# Mutating a helix-and-strand minibinder against an ArsR family regulator

The target is an ArsR family transcriptional regulator from Methanomassiliicoccales, possibly a single domain of it. The starting design is a 77-residue minibinder.

Target sequence: MDARSISRVMNDDYCARMLVWAMEAPRTVAEMSNSLGIPISACYNRVHLLEGLDLMECVERRRSPSGKFIMVYSSRIRKATIFVDRGAMRVRLELNDGKVEDLPLLDADELL

Starting design: MEAVKIDAEVAAKVFSEFAKILREYVKTSKSKSRIEVTIDKETGKIYLSIEIEEPDEADIKFAEQLRSKMDEVREAQ

Backbone model:
């Protein structure tokens, strides 16, 4: 993971809320949309982005009443810390497999 | 350090709000500080730690605002 990619998702309100909410239990995209009040198309977009960064993973496939598969996602984060240290923001992510990412948390201005 | 047991929906919103608050503080403060906000899946809690060196009046008010936010989180459950 790199600092720019992580900063983009951690600065995105929808991504951050979806990541944290899916820490407690696996969630479908519909559940994320309904529970967090996020438009469902935005949730699909964010889930795919977070999956690509290895921060969220599909842990189950359920069959819907219509016969389609519904993907159930879980956050790979066990512990997340946002911190200020000597005037700089950082993020530390401890993943479920024990991997630790400790990166600068770049501001929106720094990401342009 | 302050820790609050929190349900996941509230945790998601609050963690995002803390990040925004900390970012604004970093832009305006000249003080040396160590401020941490942590969500831990295993404990089910959100943690707040605030250390500010030689805090001025604005720093003290900011720390009070953060602690008050944690109190709001505790009471909202």
């Amino acid at each position: 993971m790199d600092a720019r990619s992580i900063s983009r998702v951690m600065n995105d309100d929808y991504c951050a809320r979806m990541l944290v909410w899916a820490m407690e239990a696996p969630r479908t995209v519909a559940e994320m949309s309904n529970s967090l009040g996020i438009p469902i198309s935005a949730c699909y977009n964010r889930v795919h982005l977070l999956e690509g960064l290895d921060l969220m993973e599909c842990v189950e496939r359920r069959r819907s009443p219509s016969g389609k598969f519904i993907m159930v996602y879980s956050s790979r984060i066990r512990k997340a810390t946002i911190f200020v240290d000597r005037g700089a923001m950082r993020v530390r992510l401890e993943l479920n497999d024990g991997k630790v990412e400790d990166l600068p948390l770049l501001d929106a201005d720094e990401l342009l | 350090m302050e820790a609050v047991k929190i349900d996941a929906e509230v945790a998601a919103k609050v963690f995002s709000e803390f990040a925004k608050i900390l970012r604004e503080y970093v832009k305006t403060s000249k003080s040396k500080s160590r401020i941490e906000v942590t969500i831990d899946k295993e404990t089910g809690k959100i943690y707040l730690s605030i250390e500010i060196e030689e805090p001025d009046e604005a720093d003290i008010k900011f720390a009070e605002q953060l602690r008050s936010k944690m109190d709001e989180v505790r009471e909202a459950q």

The binder sits on the target with two elements. Its first helix lies across target helix residues such as Arg17, Val20 and Trp21 and reaches toward Met89 and Asp107. Its second strand, roughly Ser33 to Lys41, pairs backbone to backbone with the target strand from Arg78 to Arg86. Around that pairing sit salt bridges: binder Lys20 to target Asp13, Lys27 and Arg23 to Asp107, Arg34 to Asp85, Asp40 to Lys79, and Glu42 to Arg78.

Both the structures and the binding effects here are computed from models, and no experiment has tested them. Each round mutates the parent sequence, meaning the best design so far.

## Round 1: threonine 38 to leucine, isoleucine 39 to threonine, lysine 41 to glutamate

In the parent sequence, binder Thr38 packs on target Lys79 and Thr81 and hydrogen-bonds to Thr81. Ile39 packs on Val20 and Met23 and pairs with Ala80 through the backbone. Lys41 packs on Met23 and Arg78 and pairs with Arg78.

Logged for these three mutations: predicted affinity for the target much worsened, so the parent sequence stays. None of the new residues holds a steady contact, the modelled pose shifts, and binder Phe15 loses Val20, Ala80 and Ile82. Swapping greasy Ile39 for a polar residue probably contributes, though the round can't separate the three.

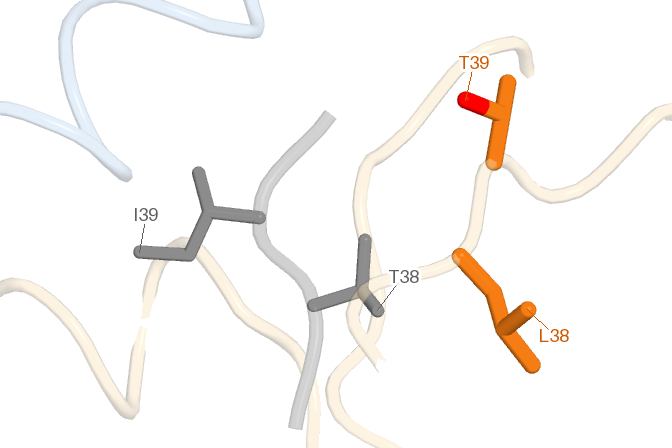
Isoleucine 39 to threonine and threonine 38 to leucine, old side chains gray and new ones orange, with the old binder laid onto the new pose and no target residue (blue elsewhere) close enough to be drawn. Dashes in these pictures mark polar contacts in a single prediction; the text counts only contacts that most of the models share.

## Round 2: isoleucine 39 to serine, glutamate 42 to glutamine

Ile39 has the contacts described above. Binder Glu42 packs on target Arg78 and forms a salt bridge with it.

Should both mutations be made, recognition of the target is predicted to deteriorate badly; the parent sequence stands. Ser39 keeps the backbone pairing with Ala80 but drops Val20 and Met23, while Gln42 only grazes Arg78. Serine is likely too small and polar to replace isoleucine's packing.

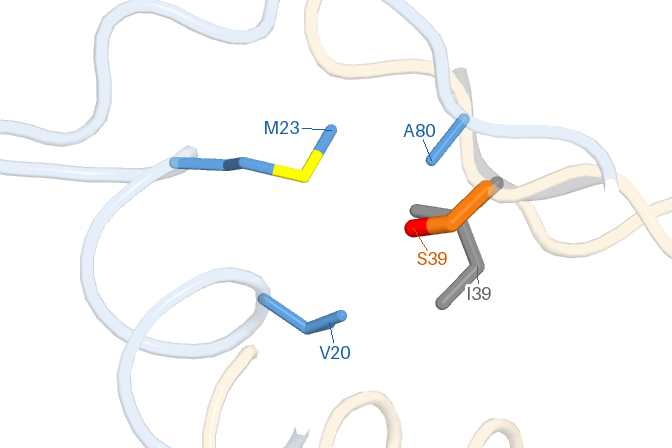
Isoleucine 39 to serine, with target Val20, Met23 and Ala80.

## Round 3: threonine 38 to alanine, glutamate 42 to isoleucine

Thr38 touches target Lys79 and Thr81, and Glu42 has its salt bridge with Arg78.

Compared with the parent sequence, this pair in the binder produces roughly equivalent predicted binding, and it is not carried forward. Ala38 still packs on Thr81 and Ile42 on Arg78. Binder Asp40 moves its salt bridge from Lys79 to Arg78, which may make up for the charge lost at 42.

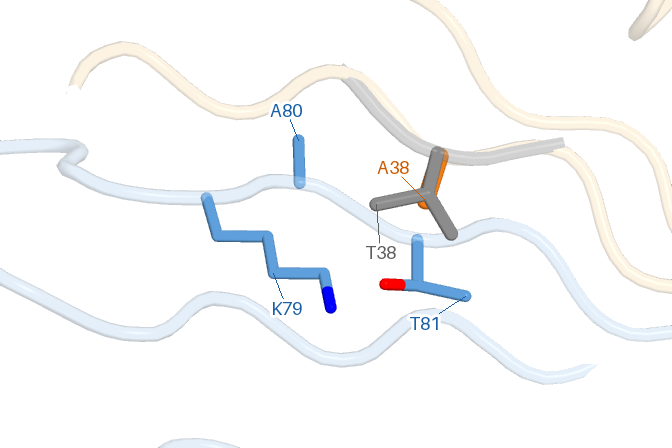
Threonine 38 to alanine, with target Lys79, Ala80 and Thr81.

## Round 4: alanine 11 to valine, leucine 22 to arginine, arginine 34 to glutamine

Binder Ala11 just brushes target Val20, Leu22 packs on Val84, and Arg34 forms a salt bridge with Asp85.

If these mutations were made, predicted binding would probably be severely compromised, so the parent sequence is unchanged. Val11 now packs on Val20, Arg22 hydrogen-bonds to Asn11 and packs on Met89, and Gln34 packs on Thr81 and Phe83. The backbone pairing of binder Ile35 with Val84 is lost. A charged side chain probably suits the greasy spot at 22 poorly, but the blame is shared.

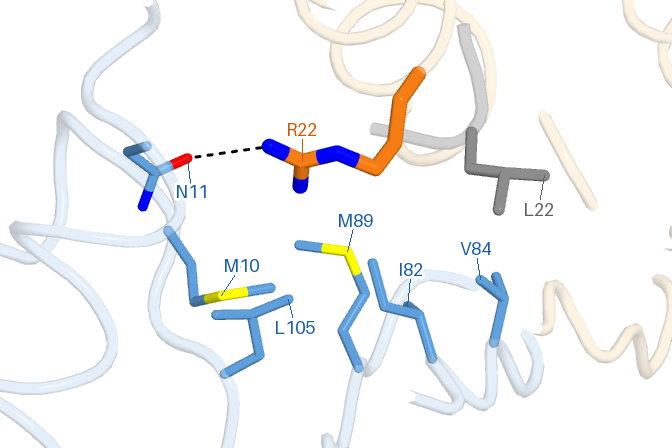
Leucine 22 to arginine, with target Met10, Asn11, Ile82, Val84, Met89 and Leu105.

## Round 5: valine 26 to tyrosine, glutamate 42 to tyrosine

Binder Val26 packs on target Val84 and Met89; Glu42 is salt-bridged to Arg78.

The complex between the target and this double mutant is predicted to bind less tightly than the parent sequence, which stays. Tyr26 leaves Val84 and Met89 for Gly87 and Ala88, with a hydrogen bond to the backbone of Gly87. Tyr42 still packs on Arg78, without the salt bridge. Tyrosine may simply be too bulky for valine's place.

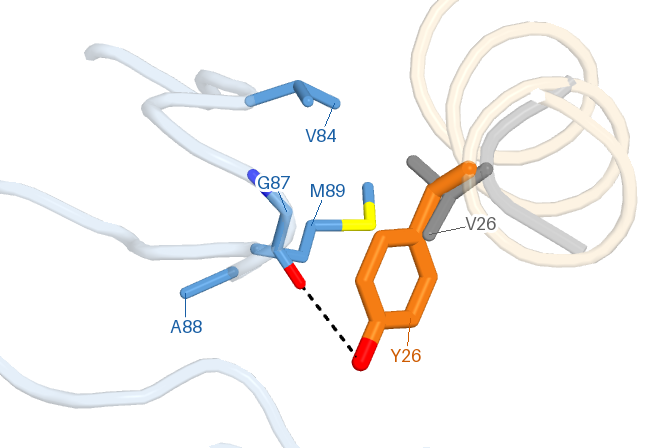
Valine 26 to tyrosine, with target Val84, Gly87, Ala88 and Met89.

## Round 6: leucine 22 to tryptophan, valine 37 to asparagine

Leu22 packs on target Val84, and binder Val37 pairs with Ile82 through the backbone.

Logged for this pair: predicted affinity much worsened, parent sequence kept. Asn37 retains its pairing, and Trp22 packs on Ile82, Phe83 and Met89 in place of Val84. These contacts don't explain so large a drop; tryptophan's bulk is one possible cause.

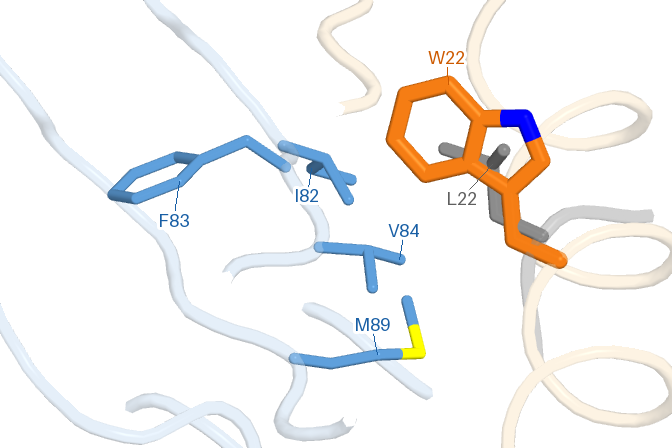
Leucine 22 to tryptophan, with target Ile82, Phe83, Val84 and Met89.

## Round 7: alanine 11 to valine, phenylalanine 15 to leucine

Ala11 brushes target Val20, while binder Phe15 packs on Val20, Ala80 and Ile82.

Should these mutations be made, recognition of the target is expected to deteriorate, and the parent sequence remains. Val11 gains packing on Val20, but Leu15 keeps only Val20 of its three neighbors. Leucine is smaller than phenylalanine and likely covers less of this greasy patch.

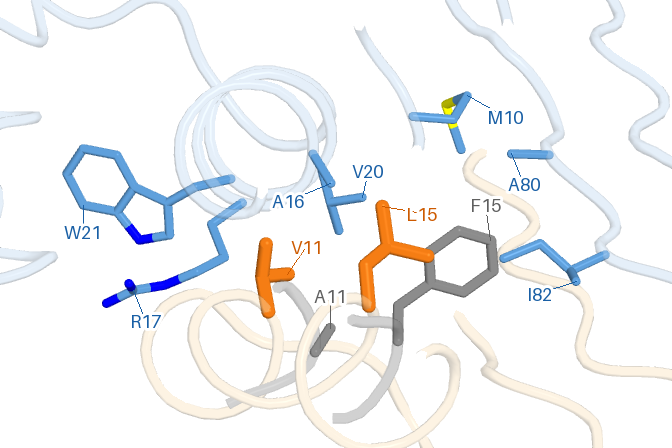
Phenylalanine 15 to leucine and alanine 11 to valine, with target Met10, Ala16, Arg17, Val20, Trp21, Ala80 and Ile82.

## Round 8: isoleucine 35 to proline, valine 37 to proline, lysine 41 to glutamine

Ile35 and Val37 pair through the backbone with target Val84 and Ile82. Lys41 packs on Met23 and Arg78 and pairs with Arg78.

Compared with the parent sequence, this triple mutant shows far looser predicted binding and is dropped. Pro35 loses its pairing, Pro37 keeps its own, and Gln41 holds Met23 and the Arg78 pairing. Binder Asp40 also loses its salt bridge with Lys79. Proline is generally a poor fit for paired strands, which probably matters here.

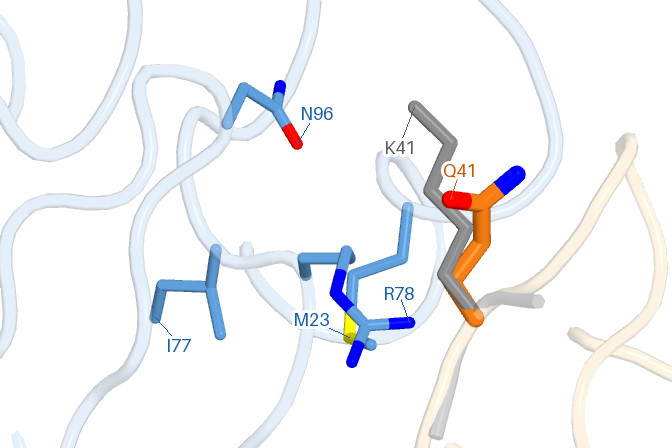
Lysine 41 to glutamine, with target Met23, Ile77, Arg78 and Asn96.

## Round 9: alanine 11 to glycine, phenylalanine 15 to arginine

Ala11 barely meets target Val20; Phe15 packs on Val20, Ala80 and Ile82.

If both mutations were made, predicted binding would probably be badly compromised, and the parent sequence stays. Gly11 touches nothing steadily, Arg15 keeps only Val20, and the pose shifts, costing binder Ala12 its contacts with Arg17 and Val20. A charged arginine is a likely mismatch for a greasy patch.

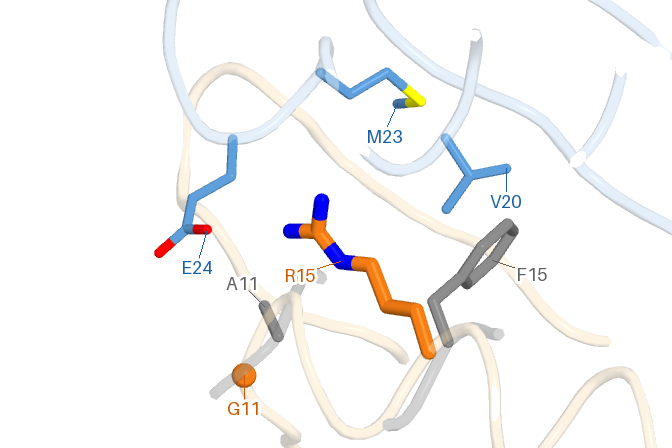
Phenylalanine 15 to arginine and alanine 11 to glycine, the old binder laid onto the new pose, with target Val20, Met23 and Glu24.

## Round 10: lysine 13 to threonine, leucine 22 to lysine, aspartate 40 to threonine

Binder Lys13 grazes target Arg17, Leu22 packs on Val84, and Asp40 packs on and salt-bridges Lys79.

The complex with this triple mutant is predicted to bind far less tightly than the parent sequence, which is retained. Thr13 still grazes Arg17, Lys22 still packs on Val84, and Thr40 packs on Lys79 without the salt bridge. Binder Lys41 and Glu42 lose their packing on Arg78. Charge at position 22 is again a plausible culprit, though not an isolated one.

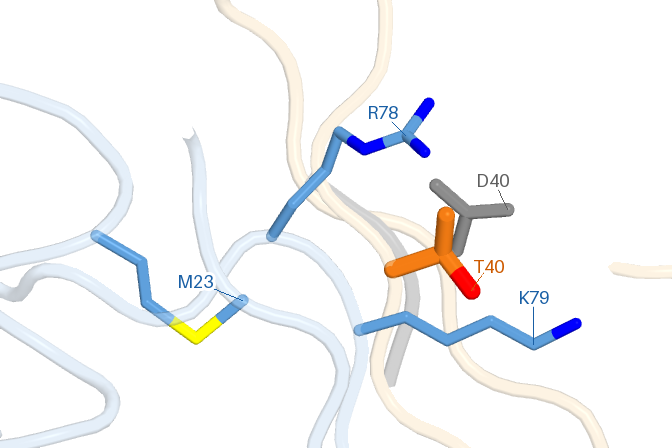
Aspartate 40 to threonine, with target Met23, Arg78 and Lys79.

## Round 11: lysine 20 to tyrosine, glutamate 42 to leucine

Binder Lys20 forms a salt bridge with target Asp13, and Glu42 with Arg78.

Logged for this pair: predicted affinity worsened, parent sequence kept. Tyr20 finds no steady contact, and Leu42 still packs on Arg78, where Asp40 now forms a salt bridge. Lys27 loses its salt bridge with Asp107. Removing the positive charge that faces Asp13 likely hurts.

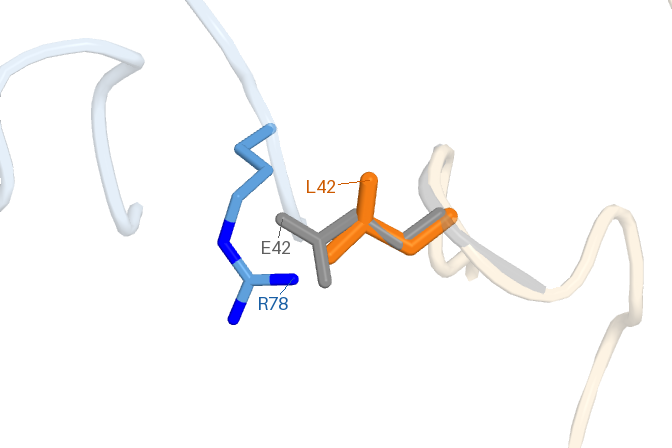
Glutamate 42 to leucine, with target Arg78.

## Round 12: serine 16 to valine, alanine 19 to arginine

Binder Ser16 hydrogen-bonds to target Asp13, and Ala19 only skims Ile82 and Met89.

Should these mutations be made, recognition of the target is predicted to improve; both are carried forward in a new parent sequence. Val16 packs on Asp13 and Arg17. Arg19 forms a salt bridge with Asp13, hydrogen-bonds to the backbone of Met10 and Asn11, and packs on Asn11, Ile82 and Leu105. A long, positive side chain near an acidic residue probably helps, but the two mutations are not separated.

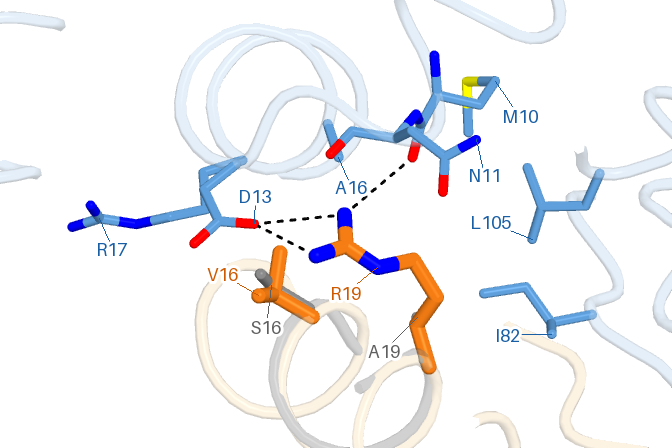
Alanine 19 to arginine and serine 16 to valine, with target Met10, Asn11, Asp13, Ala16, Arg17, Ile82 and Leu105.

## Round 13: glutamate 9 to leucine, isoleucine 35 to tryptophan, lysine 41 to methionine

Binder Glu9 skims target Trp21 and Ser35. Ile35 pairs with Val84, and Lys41 packs on Met23 and Arg78 and pairs with Arg78.

Compared with the parent sequence, this triple mutant gives far looser predicted binding and is discarded. Leu9 packs on Trp21 and Ser35, Trp35 packs on Val84, Met41 packs on Met23 and Glu24, and both backbone pairings survive. Binder Ala8 loses Trp21, and Arg23 its hydrogen bond to Asn11. The contacts do not account for the size of the drop.

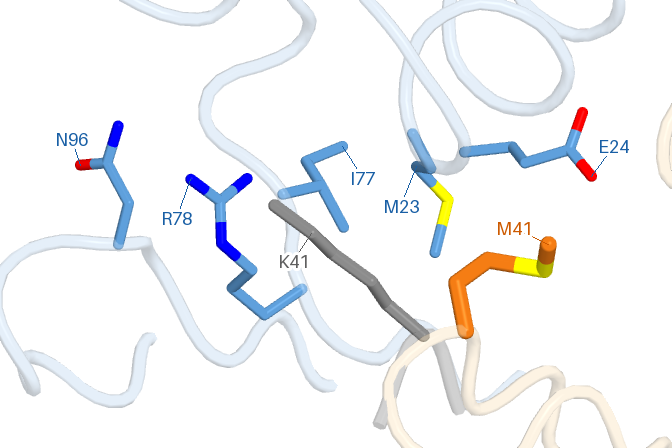
Lysine 41 to methionine, with target Met23, Glu24, Ile77, Arg78 and Asn96.

## Round 14: alanine 12 to leucine, valine 16 to alanine, arginine 23 to glutamate

Binder Ala12 packs on target Arg17, Val20 and Trp21, and Val16 on Asp13 and Arg17. Arg23 hydrogen-bonds to Asn11 and the backbone of Leu105, and packs on Met89 and Asp107.

If these mutations were made, predicted binding would probably be severely compromised; the parent sequence holds. Leu12 keeps its neighbors, Ala16 has no steady contact, and Glu23 packs on Met89 and Leu106. Placing a negative charge near Asp107 is likely unfavorable.

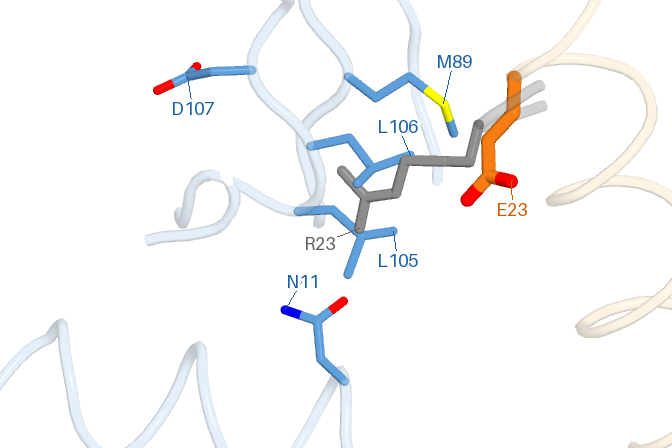
Arginine 23 to glutamate, with target Asn11, Met89, Leu105, Leu106 and Asp107.

## Round 15: arginine 19 to asparagine, arginine 34 to lysine, aspartate 40 to tryptophan

Arg19 has the target contacts gained in round 12, Arg34 salt-bridges Asp85, and Asp40 salt-bridges Lys79.

The complex with this triple mutant is predicted to bind about as tightly as the parent sequence, which is kept. Asn19 packs only on Ile82, Lys34 skims Val84 and Asp85, and Trp40 packs on Lys79. Lys20 also loses its salt bridge with Asp13. The contacts don't explain why so much can go at so little cost.

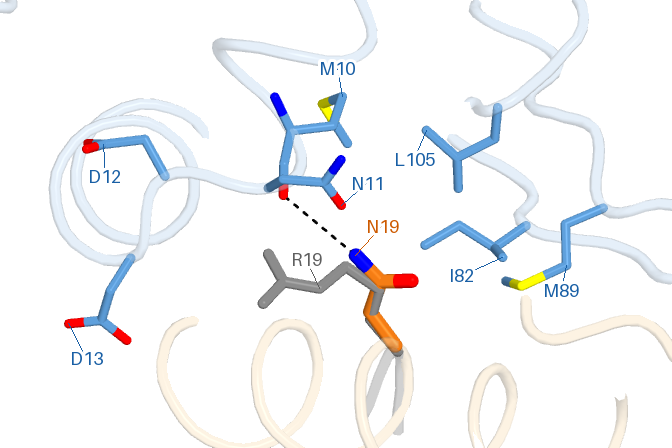
Arginine 19 to asparagine, with target Met10, Asn11, Asp12, Asp13, Ile82, Met89 and Leu105.

## Round 16: valine 16 to alanine, arginine 34 to alanine, isoleucine 35 to histidine

Val16 packs on target Asp13 and Arg17, Arg34 salt-bridges Asp85, and Ile35 pairs with Val84.

Logged for this trio: predicted affinity much worsened, parent sequence unchanged. Ala16 keeps only Arg17, Ala34 skims Val84, and His35 keeps its pairing and packs on Val84. Arg19 loses Leu105, and Glu42 its packing on Arg78. Alanine's smaller surface at 16 may contribute.

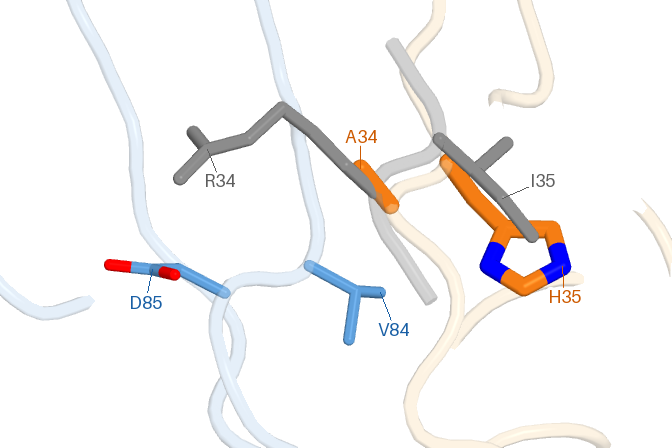
Isoleucine 35 to histidine and arginine 34 to alanine, with target Val84 and Asp85.

## Round 17: glutamate 9 to lysine, valine 10 to alanine, arginine 34 to valine

Glu9 skims target Trp21 and Ser35, Val10 touches nothing steadily, and Arg34 salt-bridges Asp85.

Should these mutations be made, recognition of the target is predicted to improve, and all three enter the new parent sequence. Lys9 hydrogen-bonds to the backbone of Ser35, Ala10 still has no contact, and Val34 skims Val84 and Asp85. Elsewhere, Leu22 adds Ile82 and Lys41 hydrogen-bonds to Asn96. Lys9's new bond may help, but no mutation is isolated.

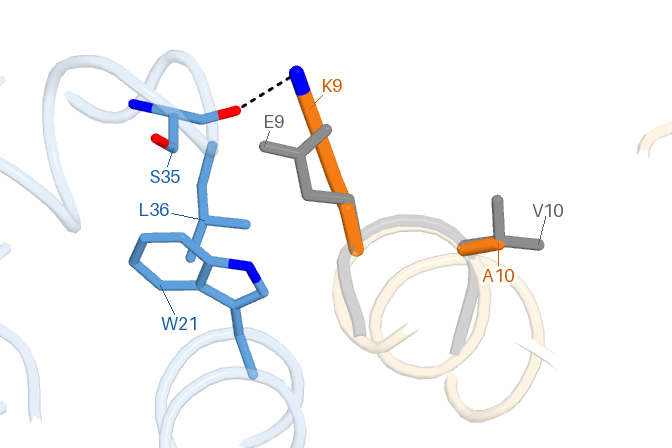
Glutamate 9 to lysine and valine 10 to alanine, with target Trp21, Ser35 and Leu36.

## Round 18: valine 26 to aspartate, isoleucine 35 to tyrosine

Val26 packs on target Val84 and Met89, and Ile35 pairs with Val84.

Compared with the parent sequence, this pair produces roughly equivalent predicted binding and is not adopted. Asp26 keeps Val84 and hydrogen-bonds to the backbone of Ala88; Tyr35 keeps its pairing. Arg19 loses Leu105, and Ser33 its pairing with Arg86. The new polar contact at 26 may offset the lost packing.

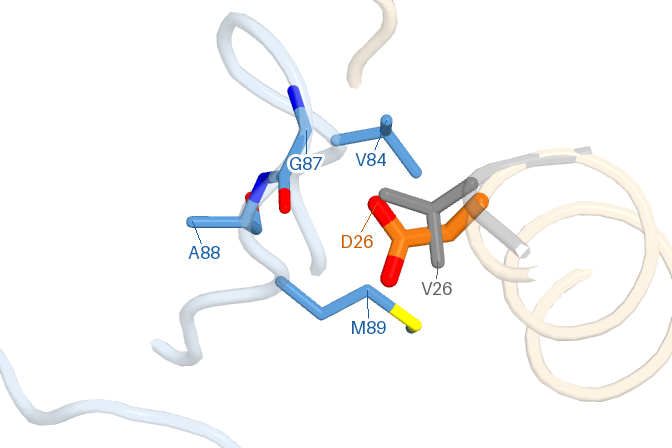
Valine 26 to aspartate, with target Val84, Gly87, Ala88 and Met89.

## Round 19: serine 33 to alanine, isoleucine 39 to proline, lysine 41 to glutamate

Ser33 pairs with target Arg86. Ile39 packs on Met23 and pairs with Ala80. Lys41 packs on Met23 and Arg78, pairs with Arg78 and hydrogen-bonds to Asn96.

If these mutations were made, predicted binding would probably be severely compromised, so the parent sequence stays. The pose shifts: Ala33 pairs with Val84 instead, Pro39 packs on Met23 and Arg78 but loses its pairing, and Glu41 keeps only a salt bridge with Arg78. Proline's poor fit in a paired strand is a likely factor.

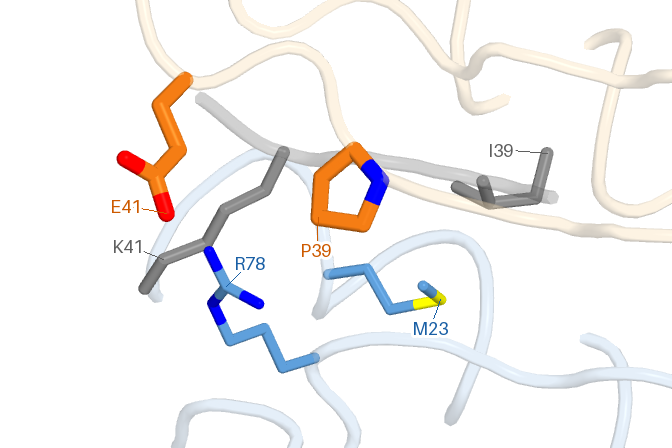
Isoleucine 39 to proline and lysine 41 to glutamate, the old binder laid onto the new pose, with target Met23 and Arg78.

## The best design

The best design is the parent sequence from round 17, carrying Lys9, Ala10, Val16, Arg19 and Val34. Its predicted binding is far better than the starting design's.

Final design: MEAVKIDAKAAAKVFVEFRKILREYVKTSKSKSVIEVTIDKETGKIYLSIEIEEPDEADIKFAEQLRSKMDEVREAQ

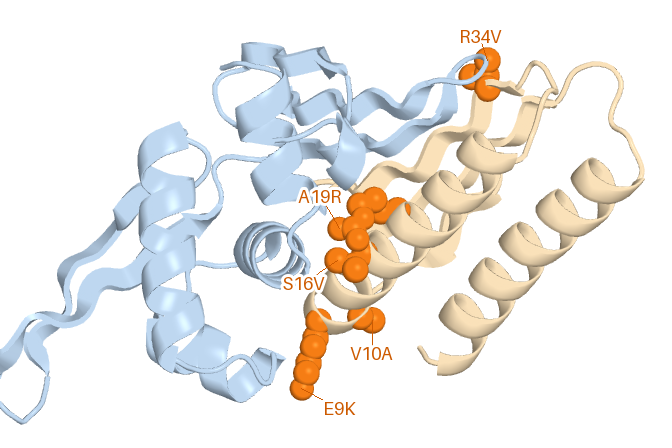
The whole final complex, target pale blue and binder pale orange, with the side chains that differ from the start as orange spheres.

## What this target wants from a binder

The predictions favor a strand that pairs with target residues 78 to 86, backed by a helix with a greasy face. Along the strand, keep isoleucine at 39: threonine, serine and proline all appear in much weaker rounds. Avoid proline in the paired stretch. Lysine 41 also looks worth keeping, since every round replacing it fares far worse, though always with other mutations.

On the helix, position 15 favors a large aromatic, phenylalanine, against Val20, Ala80 and Ile82. Position 22 favors leucine; arginine, lysine and tryptophan all sit in much weaker rounds. Near acidic Asp13 and Asp107, positive side chains at 20 and 23 look sensible, and negative charge at 23 is best avoided. Valine 16 and arginine 19 arrive together in a better round, yet a round with asparagine at 19 holds level, so arginine's own share is uncertain. The same caution applies to lysine 9.

Some positions look forgiving in at least one combination: alanine at 38, isoleucine at 42, tryptophan at 40, lysine or valine at 34, and aspartate, but not tyrosine, at 26. Most mutations were tested in company, so these are leanings to test one at a time.